Sequential variants of an antibody Fv against a c-type cytochrome

The target is a c-type cytochrome from Pseudomonadota, and its sequence is: MAKSFAPLLGVTALLCLPALADQDPTARGQALFTGEATPACAICHTLAAAGTSGQIGPNLDELGPTADMVRNAVSRGVGVMPAYADALSSDDIEALVTFVTDATGGD

The starting binder is an antibody Fv, with its heavy and light variable domains each numbered sequentially from 1: VH: QVQLQQSGAELARPGASVKLSCKATGYTFTDHAIQWVKQRPGQGMEWIGAIIPGLDYTRYTQKFKGKATLTADKSSSTAFMQLRSLASEDSAVYYCARDASGRGFDSFAYWGQGTTLTVSS VL: QAVVTQESALTTSPGETVTLTCRSSTGAEDVLLLANWVQEKPDHLFTGLIGGASNRTPGVPARFSGSLIGDKAALTITGAQTEDEAIYFCALAYDDLWVFGGGTKLTVL

All structures and all effects on binding described here are computed from models, and none has been tested by experiment.

1. The first variant combines two replacements, heavy D99R and light D96G. Heavy D99 lies in the third heavy-chain CDR loop, where it makes only slight contact with the target's Q55 and I56. Light D96, in the third light-chain loop, has no steady contact with the target. Relative to the starting design, the pair is predicted to be beneficial, and both replacements are carried forward as the current lead. In the new model, light G96 forms a backbone-to-backbone hydrogen bond with the target's G79, and heavy D31 forms another with I56. Heavy R99 itself settles on no particular target residue. Light D95 loses its packing against the target's R76, and heavy R59 loses its contact with G77. The added backbone hydrogen bonds may account for part of the gain, but the two replacements are not separated here, so neither can be credited alone.

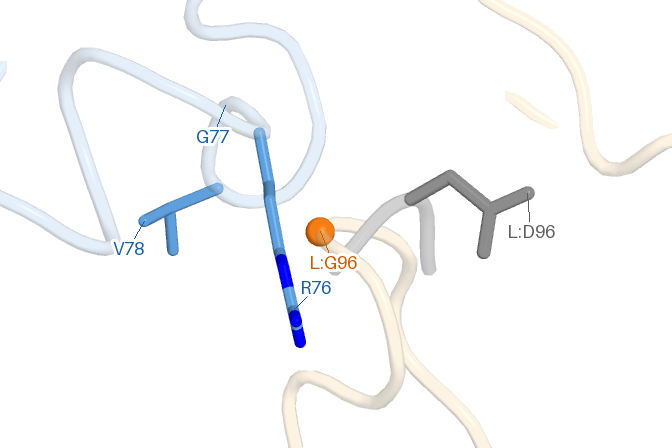
Close-up of light D96G, with the old side chain in gray, the new one in orange and the target's R76, G77 and V78 in blue. These views use one predicted model apiece and draw its polar contacts as dashes; the discussion ignores those that don't recur across predictions.

2. The next variant carries a single replacement, heavy R59L, in the second heavy-chain CDR loop. In the current lead, the side chain of R59 hydrogen-bonds to the backbone of three target residues, R76, G79 and M81, and also lies against V80. Its loss is predicted to be strongly deleterious, and the lead is unchanged. Heavy L59 keeps only light contact with G79 and V80. Nearby, heavy A50 comes away from V80 and heavy Y57 from P82. A few contacts appear elsewhere, including a backbone hydrogen bond between heavy G104 and the target's E62, but they do not make up the difference. The likely reason is polarity: leucine has no polar group with which to replace arginine's hydrogen bonds to the target backbone.

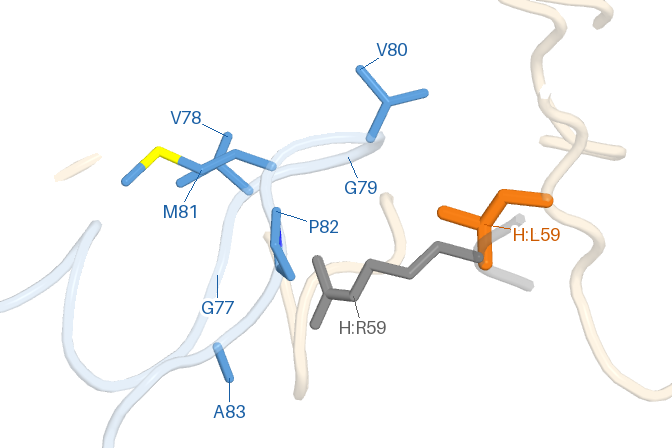
Close-up of heavy R59L with the target's G77, V78, G79, V80, M81, P82 and A83.

3. Heavy I52Y is also tested alone. I52 belongs to the second heavy-chain loop, and in the current lead its aliphatic side chain rests against the target's I56 and V80, forming a small greasy contact. The replacement is predicted to be strongly deleterious and is not kept. The model no longer places the variant reliably on the target, so no new contacts can be described. Size offers a plausible explanation: tyrosine is much bulkier than isoleucine and carries a polar hydroxyl, which may suit a site between two aliphatic residues poorly.

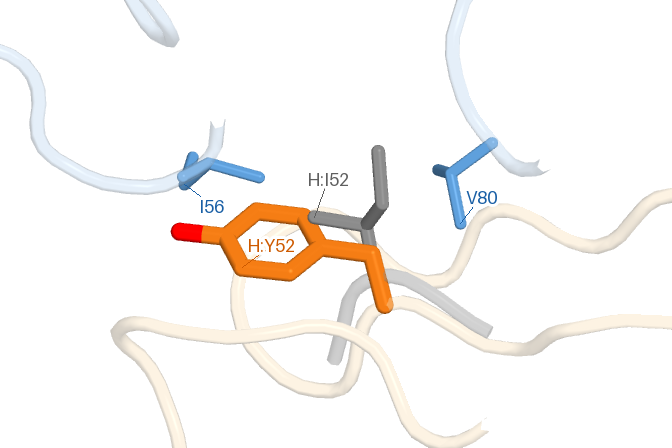
Close-up of heavy I52Y with the target's I56 and V80.

4. This variant joins heavy G102E to light G96V. Heavy G102, in the third heavy-chain loop, lies at the edge of the target's E62 and touches it only lightly. Light G96 supplies the backbone hydrogen bond to G79 described above. Together the replacements are predicted to be strongly deleterious, so the current lead stands. Light V96 retains the bond to G79, and heavy E102 still grazes E62, but heavy R103 loses its contact with E62 and light W98 loses its contact with G79. Placing a second acidic side chain beside the target's E62 would be expected to cause charge repulsion. That is an inference, and the share owed to light V96 remains unknown.

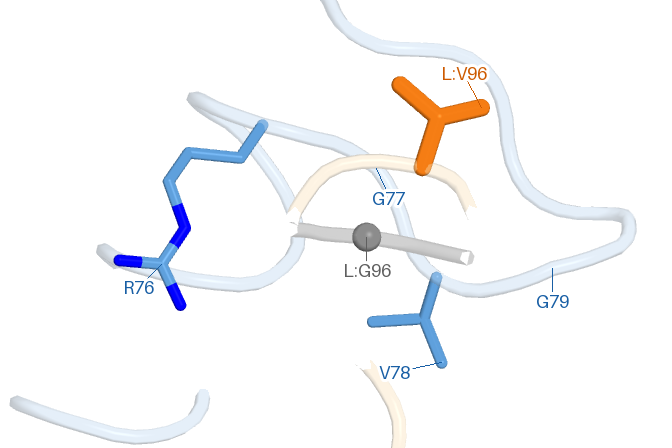
Close-up of light G96V with the target's R76, G77, V78 and G79.

5. Heavy D106N is paired with light G96R. Heavy D106, near the end of the third heavy-chain loop, has no steady contact with the target in the current lead, whereas light G96 holds its backbone hydrogen bond to G79. The combination is predicted to be strongly deleterious and is set aside. The modeled complex is too uncertain for the contacts of either new residue to be read. One possible cause is the long, positively charged arginine introduced at light 96, close to the target's own R76, but the variant does not isolate it from the change at heavy 106.

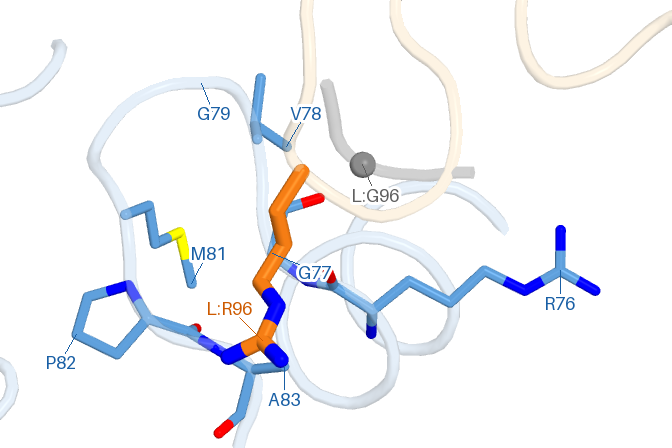
Close-up of light G96R, with the variant laid onto the earlier design's pose, and the target's R76, G77, V78, G79, M81, P82 and A83.

6. Two neighbors in the third light-chain loop change together in light D95Y/G96Q. D95 lightly touches the target's R76, and G96 bonds through its backbone to G79. The variant is predicted to be strongly deleterious, and the lead does not move. This happens despite many new contacts. Light Y95 lies against R76, while light Q96 pairs through its backbone with R76, reaches P82 and A83, and hydrogen-bonds through its side chain to the backbone of A83. In exchange, the backbone bond to G79 disappears, heavy A50 leaves V80, heavy Y57 leaves P82, and heavy R59 gives up its hydrogen bond to M81. The larger light-chain side chains may displace the heavy chain from its better contacts, though the effects of the two replacements cannot be told apart.

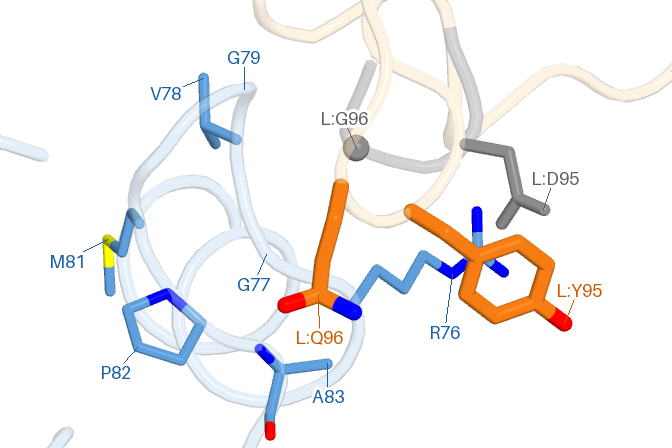
Close-up of light G96Q and light D95Y with the target's R76, G77, V78, G79, M81, P82 and A83.

7. Heavy R59L returns, now joined by heavy G102Y. As before, R59 provides side-chain hydrogen bonds to the backbone of R76, G79 and M81, and G102 only brushes E62. The double variant is predicted to be strongly deleterious and is not adopted. No dependable placement on the target emerges, so new contacts cannot be assigned. Because R59L alone has a similarly large predicted cost in paragraph 2, the loss of arginine's hydrogen bonds is probably sufficient to explain the result. Whether Y102 helps or harms cannot be judged.

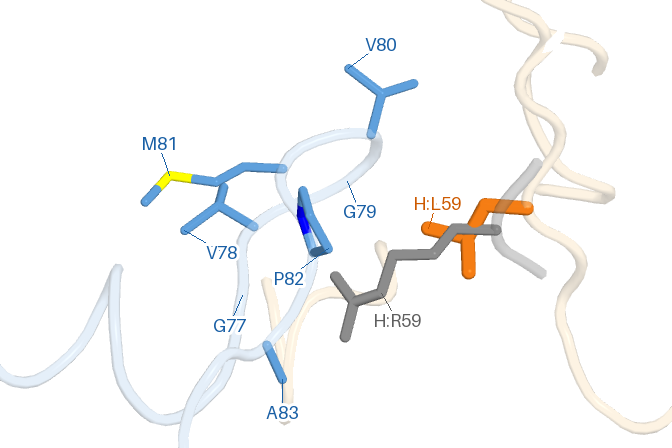
Close-up of heavy R59L with the target's G77, V78, G79, V80, M81, P82 and A83.

8. Heavy S101T adds a single methyl group in the third heavy-chain loop, where S101 makes slight contact with the target's Q55. The replacement is predicted to be neutral, and the current lead is retained. The modeled contacts nevertheless increase: the T101 side chain hydrogen-bonds to the backbone of G57 and touches G57 and P58, and the heavy H32 side chain bonds to the backbone of Q55. The contacts do not explain why these additions bring no predicted gain.

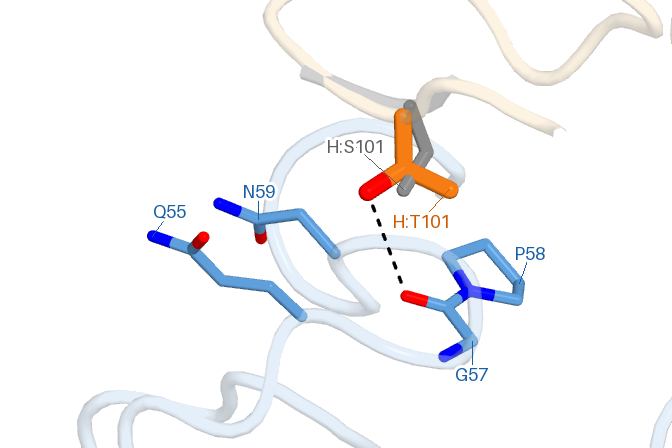
Close-up of heavy S101T with the target's Q55, G57, P58 and N59.

9. Heavy H32L exchanges a polar ring for an aliphatic chain in the first heavy-chain loop. H32 lies against the target's Q55 in the current lead. The replacement is predicted to be neutral and is not carried forward. Heavy L32 occupies the same place against Q55, while the side chain of heavy R99 now hydrogen-bonds to the Q55 backbone and heavy F105 reaches E62. Since the contact with Q55 survives, this position appears to tolerate either kind of side chain.

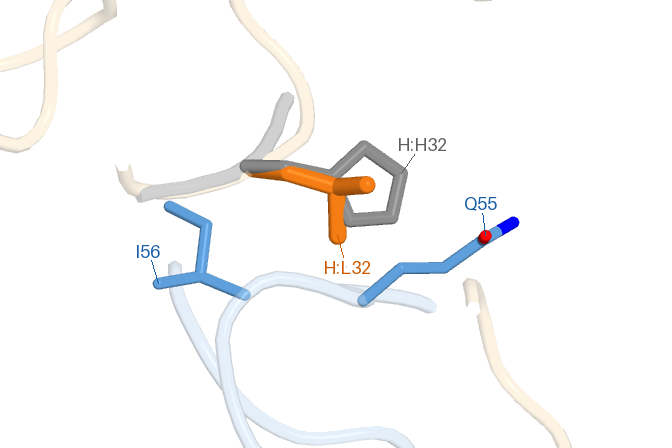
Close-up of heavy H32L with the target's Q55 and I56.

10. Here heavy R59V is combined with light G96H. The roles of the original residues are unchanged: heavy R59 bonds to the backbone of R76, G79 and M81 and touches V80, and light G96 pairs with G79. The variant is predicted to be deleterious, plainly though not drastically, and is rejected. Heavy V59 preserves the contact with V80 but none of the hydrogen bonds. Light H96 forms backbone hydrogen bonds with both R76 and G79 and touches G77 and V78. These extra light-chain contacts do not offset the overall loss, which is consistent with a need for arginine's polar reach at heavy 59, although the pair is not separated.

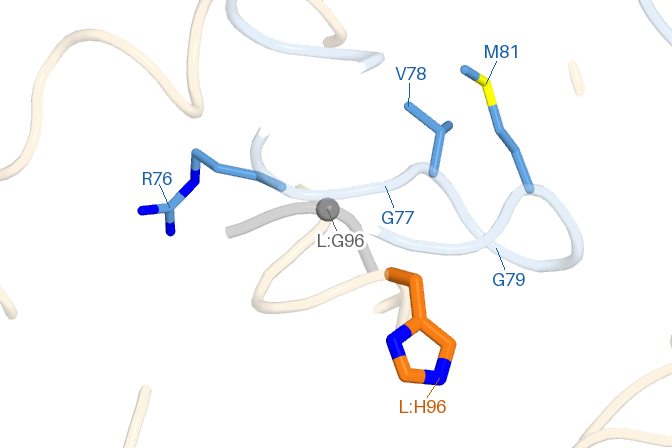
Close-up of light G96H with the target's R76, G77, V78, G79 and M81.

11. Light W98L replaces a large aromatic residue at the end of the third light-chain loop. W98 lies over the target's V78 and G79. The replacement is predicted to be neutral, so the lead remains as it was. Light L98 keeps G79 but loses V78. On the heavy chain, Q35 gains V80 and L55 gains P39, while Y57 loses V80. Leucine is still hydrophobic, which may be enough at this site, and the small gains and losses elsewhere appear to balance.

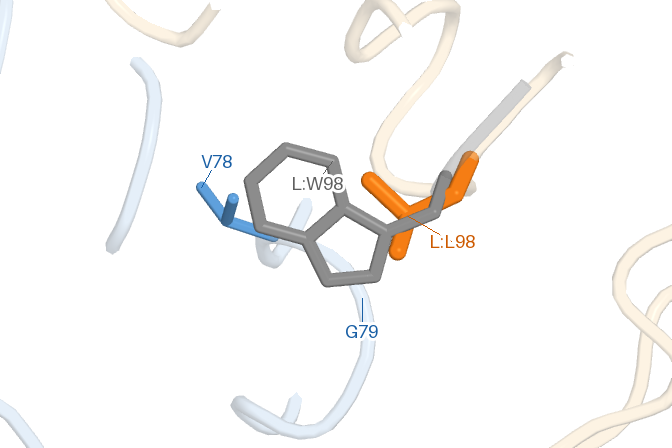
Close-up of light W98L with the target's V78 and G79.

12. Heavy R103S shortens a residue in the third heavy-chain loop. R103 rests against the target's E62, a pairing of opposite charges, though the model shows no salt bridge between them. The replacement is predicted to be beneficial, and it joins D99R and light D96G in a new current lead. Heavy S103 makes a backbone-to-backbone hydrogen bond with N59, the side chain of heavy R99 bonds to the backbone of Q55, and heavy Q35 and L55 touch V80 and P39. Heavy Y57 and R59 lose their contacts with V80. A likely reason is size: the smaller serine may let this loop approach the target more closely.

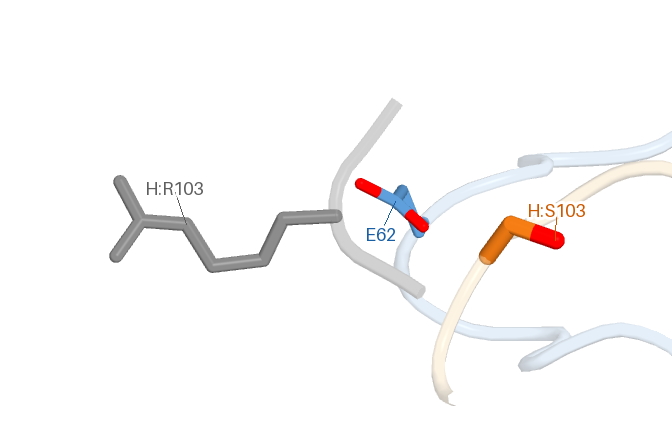
Close-up of heavy R103S, with the old binder laid onto the new pose, and the target's E62.

13. Heavy L55I is tested together with light A53T. Heavy L55, in the second heavy-chain loop, fits against the target's P39 and I43, while light A53, in the second light-chain loop, has no steady contact with the target. The pair is predicted to be neutral, and neither replacement is kept. Heavy I55 maintains both contacts and light T53 still makes none, while heavy G104 loses a backbone hydrogen bond to E62. Isoleucine and leucine are alike in size and hydrophobicity, which fits the small effect.

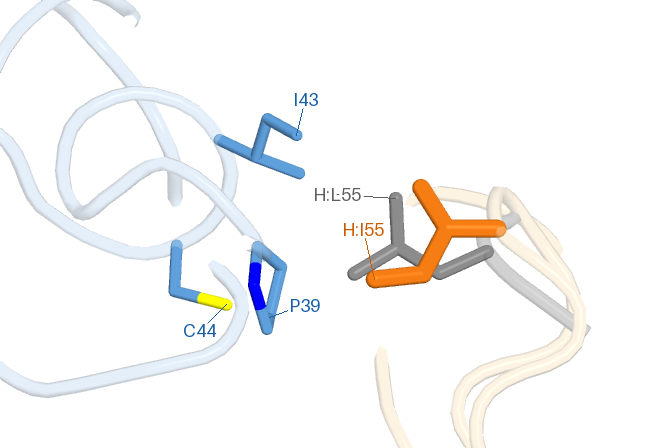
Close-up of heavy L55I with the target's P39, I43 and C44.

14. Heavy A33E and light G96D are introduced together, the second restoring the residue of the starting design. Heavy A33, in the first heavy-chain loop, sits against the target's V80, and light G96 bonds through its backbone to G79. The variant is predicted to be strongly deleterious, and the current lead persists. The model gives no trustworthy arrangement from which to read new contacts. A charged glutamate in place of a small alanine facing V80 is a plausible cause, but the contribution of light D96 is not isolated.

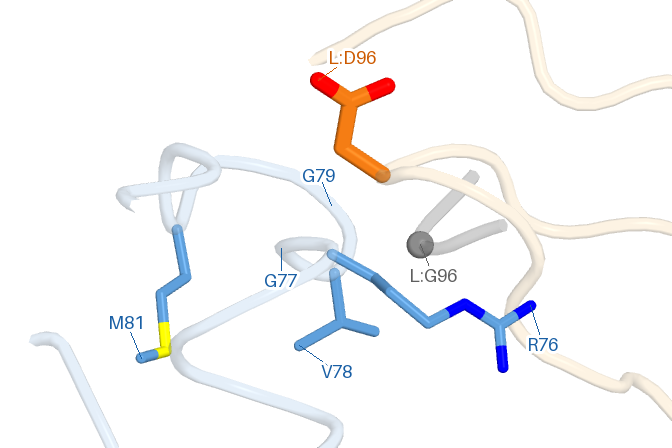
Close-up of light G96D with the target's R76, G77, V78, G79 and M81.

15. Heavy G54L/L55I alters two adjacent residues in the second heavy-chain loop. G54 has no steady contact with the target, and L55 lies against P39 and I43. The pair is predicted to be beneficial, and both replacements enter the lead. Heavy L54 now covers the target's I56, while I55 keeps the contacts of its predecessor. The added hydrophobic contact is the likeliest reason. The neutral result for L55I with light A53T hints that G54L matters more, but G54L is never tested alone.

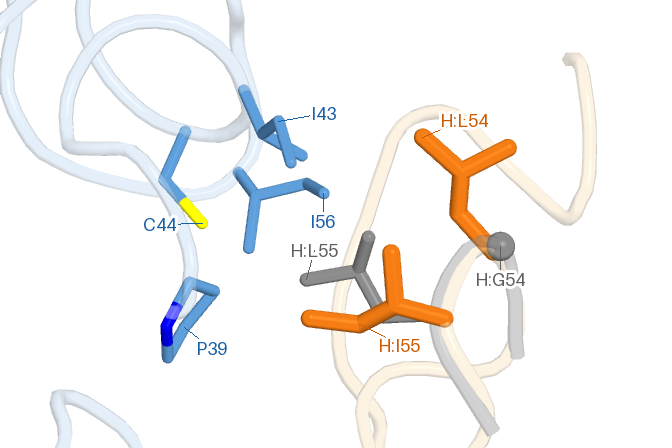
Close-up of heavy L55I and heavy G54L with the target's P39, I43, C44 and I56.

The overall best design is this last lead, which carries heavy G54L, L55I, D99R and R103S with light D96G and is predicted to be strongly beneficial relative to the start: VH: QVQLQQSGAELARPGASVKLSCKATGYTFTDHAIQWVKQRPGQGMEWIGAIIPLIDYTRYTQKFKGKATLTADKSSSTAFMQLRSLASEDSAVYYCARRASGSGFDSFAYWGQGTTLTVSS VL: QAVVTQESALTTSPGETVTLTCRSSTGAEDVLLLANWVQEKPDHLFTGLIGGASNRTPGVPARFSGSLIGDKAALTITGAQTEDEAIYFCALAYDGLWVFGGGTKLTVL

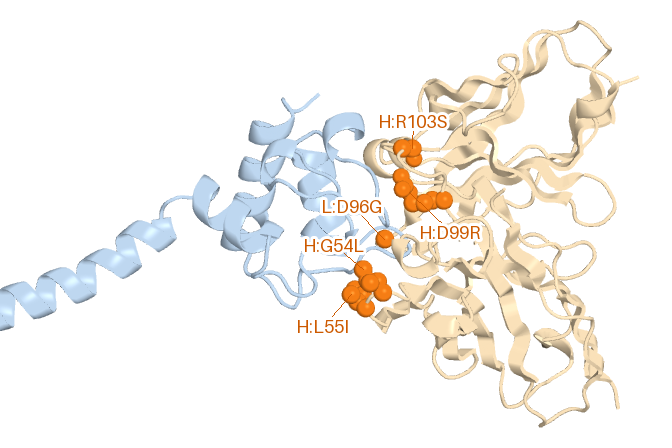
The whole final complex, with the target in pale blue, the binder in pale orange and the side chains that differ from the start shown as orange spheres.

Taken together, the predictions favor a binder that joins a compact hydrophobic patch to hydrogen bonds with the target's exposed backbone. The clearest requirement is arginine at heavy 59, whose side chain bonds to the backbone of R76, G79 and M81. Leucine fails there even when tested alone, and valine fares poorly in combination. Around it, the predictions favor modest aliphatic residues: isoleucine at heavy 52 against I56 and V80, leucine at heavy 54 against I56, and leucine or isoleucine at heavy 55 against P39 and I43. Tyrosine at heavy 52 is best avoided, and a small residue at heavy 33 appears safer than glutamate.

In the third heavy-chain loop, serine is preferred to arginine at 103, and arginine at 99 can bond to the backbone of Q55 and G57 in the final model, although its own effect is not isolated. On the light chain, glycine at 96 allows a backbone bond to G79. Valine, arginine, glutamine, histidine and aspartate there all belong to less favorable variants, but always alongside another replacement, so the preference for glycine is likely rather than proven. Acidic residues suit the neighborhood of the target's R76, where light D30 forms a salt bridge in the final model. Heavy 32, heavy 101 and light 98 tolerate the replacements tried and offer little predicted gain from them. More contacts alone are not a reliable guide, since several variants gain them without any predicted benefit.